Nanobody variants against a 4-oxalocrotonate tautomerase domain-containing protein

The target is a 4-oxalocrotonate tautomerase domain-containing protein from Actinomycetes.

Target sequence: MPHVTVHLCEDLLDDDSSRAIIHHLTEAVAGVAGGWARPLVVVELFGVPRAHWGLGGTPAVEHVANVTLAVRDRAFDDSVIPDAAARFIAAITDGMLAALGEGIRKNLNVLTLGVPSGRSGVGGEVATWDSTTPSPVP

Starting nanobody, numbered sequentially along the chain: EVQLVESGGGLVQPGGSLTLSCAASGFTLSDYINAWYRQAPGKKRELVAFINFDGLKNYMDSVKGRFTISRDNAKNSVYLQMNSLRAEDTAVYYCAAIDFDDDPGSWGQGTLVTVSS

Every structure and every change in binding described here is a computed prediction, not a measurement.

The first variant is F100V/D103Y, in the binder's CDR3. In the starting design, F100 lies against target W36, R74, A75, V80 and I81, while D103 forms a salt bridge with target R74. With both mutations in place, the target is predicted to be engaged less well. No reliable bound structure emerges. Valine probably fills less space than the ring, and tyrosine lacks the negative charge, but their effects cannot be separated.

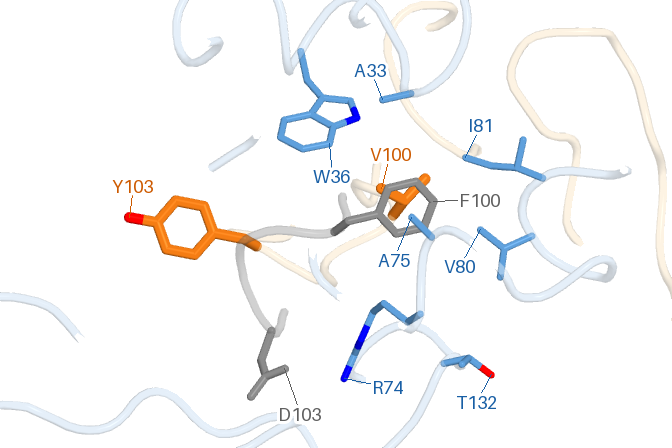
F100V/D103Y near target W36, R74, V80 and I81, with old side chains gray, new ones orange and target residues blue. Only one of the repeated predictions is pictured each time, with dashes for its possible hydrogen bonds; only those that persist from model to model count as bonds in the text.

F100M/D101F, again made from the start, replaces the same ring and its neighbor. Binder D101 touches target M1 and W36, hydrogen-bonds to the M1 backbone, and holds R72 through a salt bridge and a backbone hydrogen bond. This variant is predicted to be affinity-lowering. Its placement is uncertain, though losing both a rigid ring at 100 and a charge pair at 101 is a plausible cause.

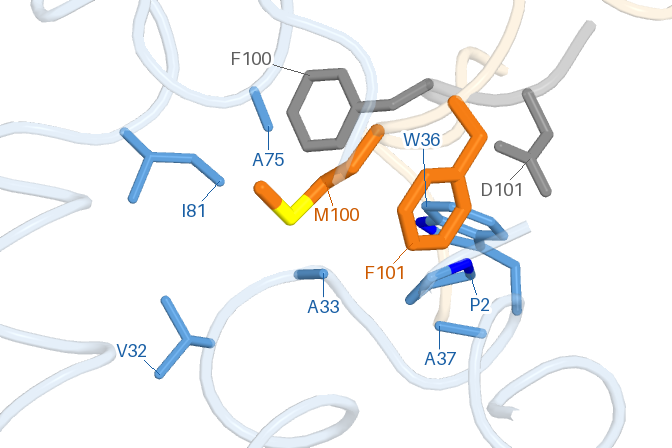
F100M/D101F laid onto the earlier design's pose, near target P2, W36, A75 and I81.

D102Q changes a CDR3 aspartate that only grazes target R72 and R74. Once it is introduced, the modelled interaction weakens, and the new contacts cannot be assigned. An acid near two arginines may contribute even without close contact, since electrostatic attraction reaches farther than packing.

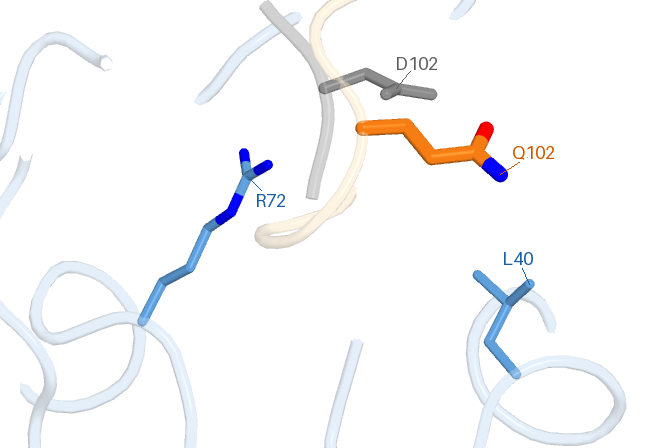
D102Q with target L40 and R72.

I33M/D99L alters a CDR1 isoleucine resting on target V80 and a CDR3 aspartate resting on target W36. Under these mutations, the interface is expected to become weaker. There is no dependable pose to show why. Both new side chains are hydrophobic, so offering greasy groups to these nonpolar partners does not seem sufficient.

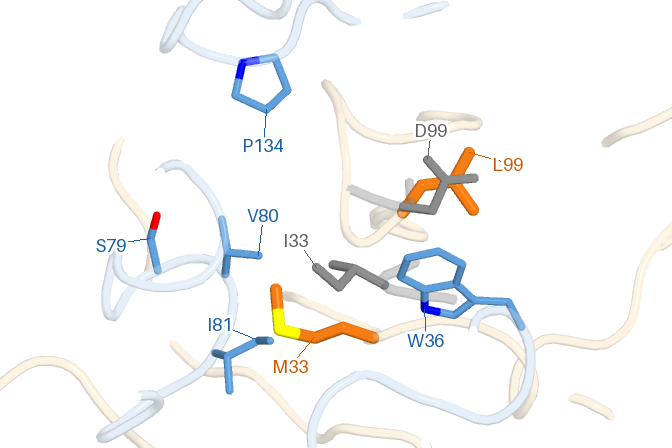
I33M/D99L with target W36, V80 and P134.

D54T replaces the CDR2 aspartate that forms a salt bridge with target R87. Predicted affinity goes down sharply, and the start remains the running best. The complex cannot be modelled with confidence, but threonine is neutral, so the missing charge pair is the likely reason.

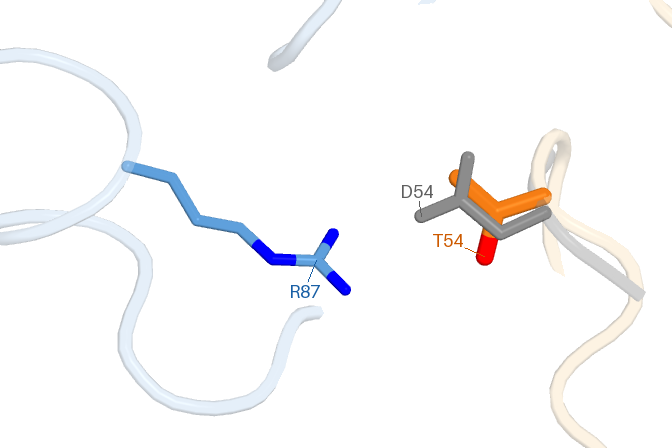
D54T laid onto the earlier design's pose, beside target R87.

F53H/I98L/P104A spans two loops. In CDR2, F53 contacts target A33, G34, W36 and I81. In CDR3, I98 touches target P134, and P104 has no lasting partner. Once these mutations are in the sequence, affinity is predicted to be higher, and all three are carried forward.

H53 keeps target A33, G34 and I81, gives up W36, and adds a hydrogen bond to the V32 backbone. L98 still meets target P134, and A104 makes no steady contact. Elsewhere, binder F100 gains target T133, while binder F50 loses target S79. A ring that both packs and hydrogen-bonds may suit this exposed backbone, but the gain belongs to the three mutations together.

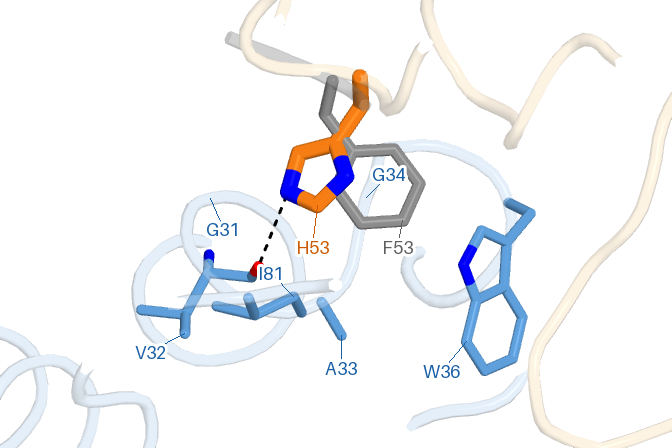
F53H with target V32, A33, G34, W36 and I81.

Y32P changes the CDR1 tyrosine that leans on target W36. With proline in place, the target is predicted to be engaged far worse than by the running best. No trustworthy pose results. Proline removes the aromatic surface and restricts the backbone, which could also disturb the main-chain hydrogen bonds from neighboring binder D31 to target G35 and W36.

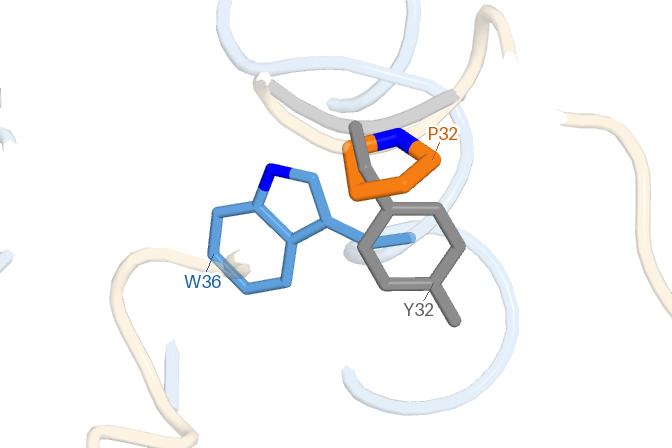
Y32P laid onto the earlier design's pose, beside target W36.

H53L exchanges the binder histidine that bonds to the target V32 backbone and touches A33, G34 and I81. The variant is computed to be strongly affinity-lowering, and its contacts are unresolved. Leucine offers neither a flat ring nor a side-chain hydrogen bond, and either loss might matter.

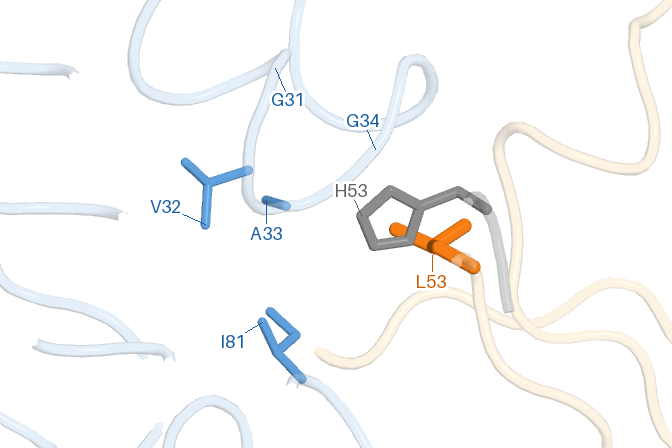
H53L with target V32, A33, G34 and I81.

L56R/D99T/A104P replaces the CDR2 leucine lying on target P82, changes the aspartate against target W36, and restores proline at a position without steady contact. Once these are introduced, the predicted interaction weakens greatly, so none is kept. A long, charged arginine may be a poor partner for the nonpolar ring of P82, but with several mutations and no reliable structure, that is conjecture.

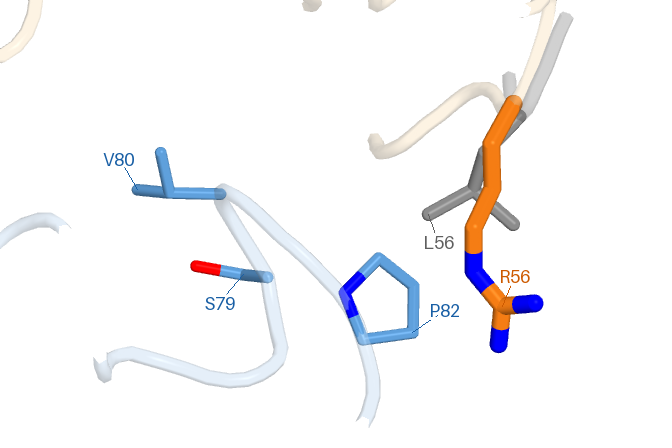
L56R with target S79, V80 and P82.

L98K/D99T changes adjacent CDR3 residues that touch target P134 and W36, respectively. Under this pair, the interface is expected to become stronger, and the variant becomes the running best. Both new residues keep the old partners. Around them, binder I33 gains target T133, binder A35 gains target P134, binder F100 trades target V80 for V71, and binder Y37 loses target P136. These shifts suggest that the interface settles a little differently, although this comparison cannot say which mutation is responsible.

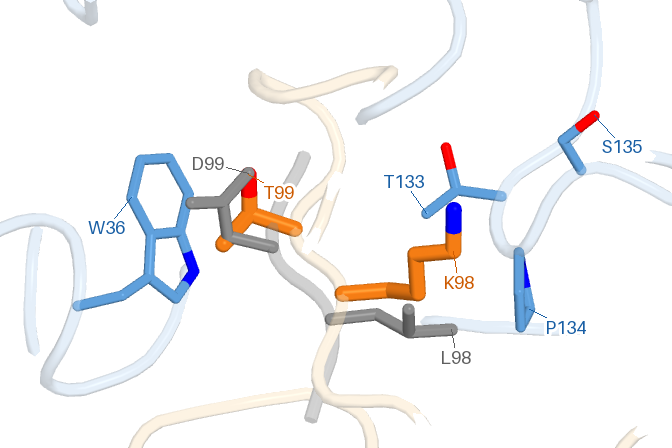
L98K/D99T with target W36, T133, P134 and S135.

H53L/D102G replaces the histidine beside target V32 to G34 and the aspartate at the fringe of target R72 and R74. Predicted affinity goes down steeply, with no well-defined complex. Leucine at 53 is already unfavorable alone, and glycine may add to the cost by removing a charge and loosening CDR3.

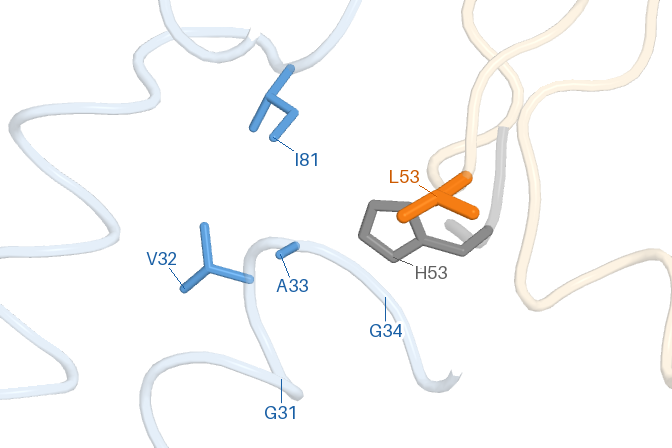
H53L with target G31, V32, A33, G34 and I81.

K98L returns leucine to the binder position where lysine rests on target P134. Once it is in the sequence, affinity is expected to be higher, and it is carried forward. The contacts are unchanged and do not explain the gain, though leucine may cover a proline ring without the cost of bringing a charge along. This new running best differs from the F53H/I98L/P104A variant only by D99T and ranks above it, which supports a benefit from threonine itself.

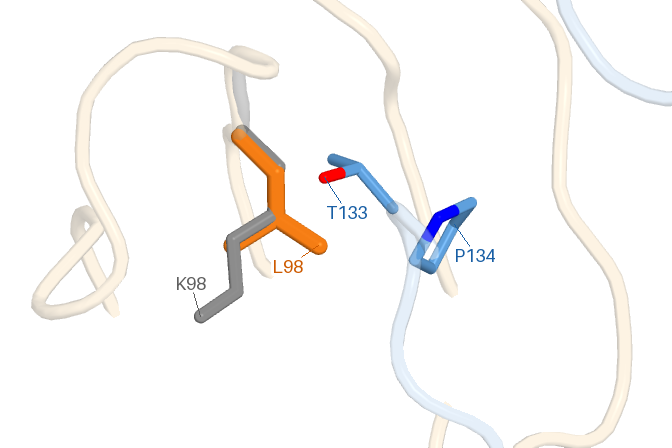
K98L with target T133 and P134.

N58E alters a CDR2 asparagine that just brushes target S79. With glutamate in place, the target is predicted to be engaged much less well than by the running best. E58 makes the same marginal contact, so the contacts leave the result unexplained. The added negative charge may be poorly accommodated here.

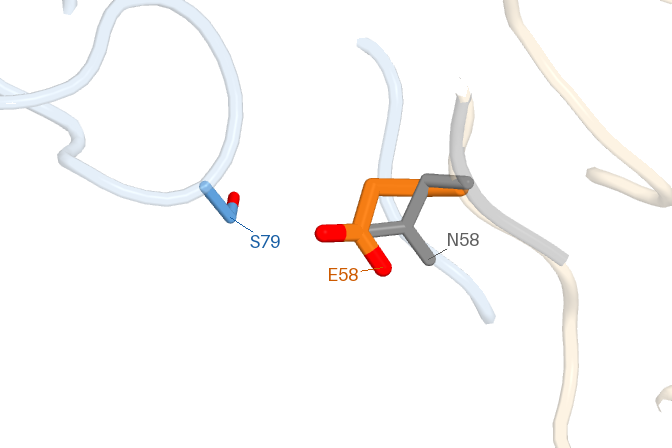
N58E with target S79.

H53Y puts a larger ring in place of the histidine that bonds to target V32 and lies against A33, G34 and I81. This variant is predicted to be strongly affinity-lowering. Y53 hydrogen-bonds to target R87 and the backbones of G31 and V32, and packs against G31, V32 and G34, but leaves A33 and I81. Farther away, binder I33 loses target T133, binder Y37 and R45 lose target P138, and Y37 regains target P136. Tyrosine may be too long to sit as histidine does, and its extra hydrogen bonds apparently do not compensate.

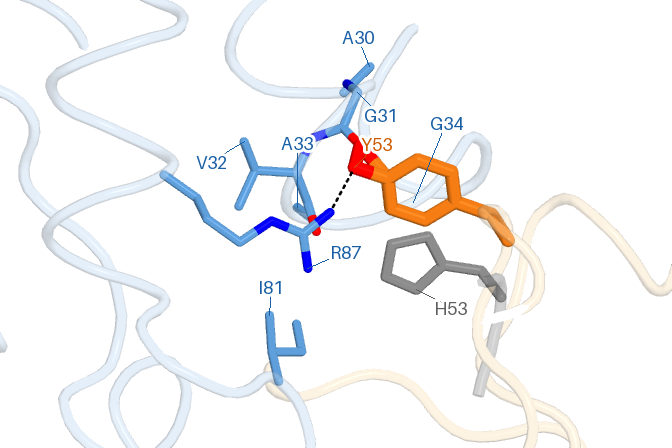
H53Y with target G31, V32, A33, G34, I81 and R87.

D31S changes the CDR1 aspartate that touches target G35 and pairs, backbone to backbone, with G35 and W36. Once it is introduced, the modelled interaction weakens greatly. S31 packs against both residues and keeps the hydrogen bond to W36, but loses the one to G35. The aspartate side chain may help position the main chain for that pairing.

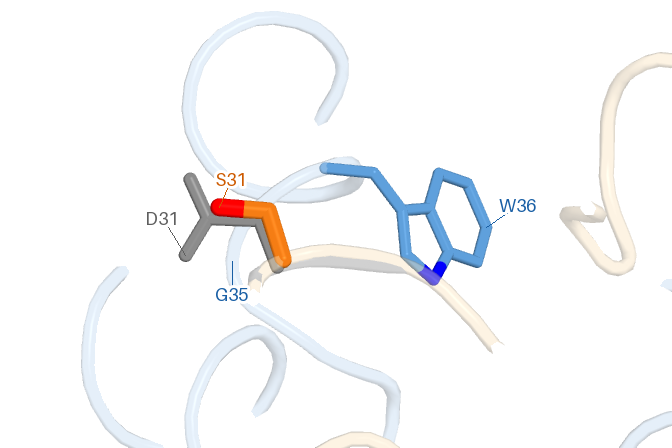
D31S with target G35 and W36.

The best design overall is the one produced by K98L. It carries F53H/I98L/D99T/P104A relative to the start and is predicted to bind far better, with a confidently modelled interface.

Final sequence: EVQLVESGGGLVQPGGSLTLSCAASGFTLSDYINAWYRQAPGKKRELVAFINHDGLKNYMDSVKGRFTISRDNAKNSVYLQMNSLRAEDTAVYYCAALTFDDDAGSWGQGTLVTVSS

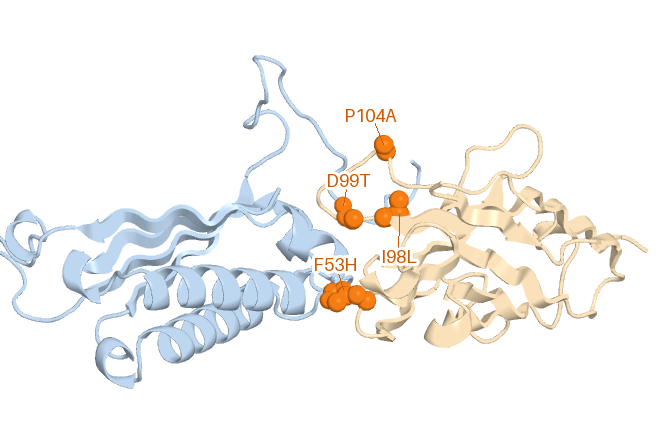
The whole final complex, with the target pale blue, the binder pale orange and the side chains that differ from the start as orange spheres.

Against this target, the predictions favor binder acids facing the arginines: D54 at target R87, D101 at R72 and D103 at R74, with D102 nearby. Around target W36, they favor aromatic Y32 and F100, a small neutral T99, and D31 with its backbone pairing intact. At binder position 53, the preferred side chain is histidine, a compact polar ring that reaches the target V32 backbone while staying on A33 and I81. Leucines at 56 and 98 cover target P82 and P134, and binder framework residues Y37, K44, R45, L47 and W107 meet the target's C-terminal tail, although no variant tests them.

The predictions disfavor neutralizing binder D54 or D102, serine at 31, proline at 32, leucine or tyrosine at 53, and glutamate at 58, and they rank lysine below leucine at 98. The preferences at 56, 100, 101 and 103 are less certain, because those positions change only alongside others.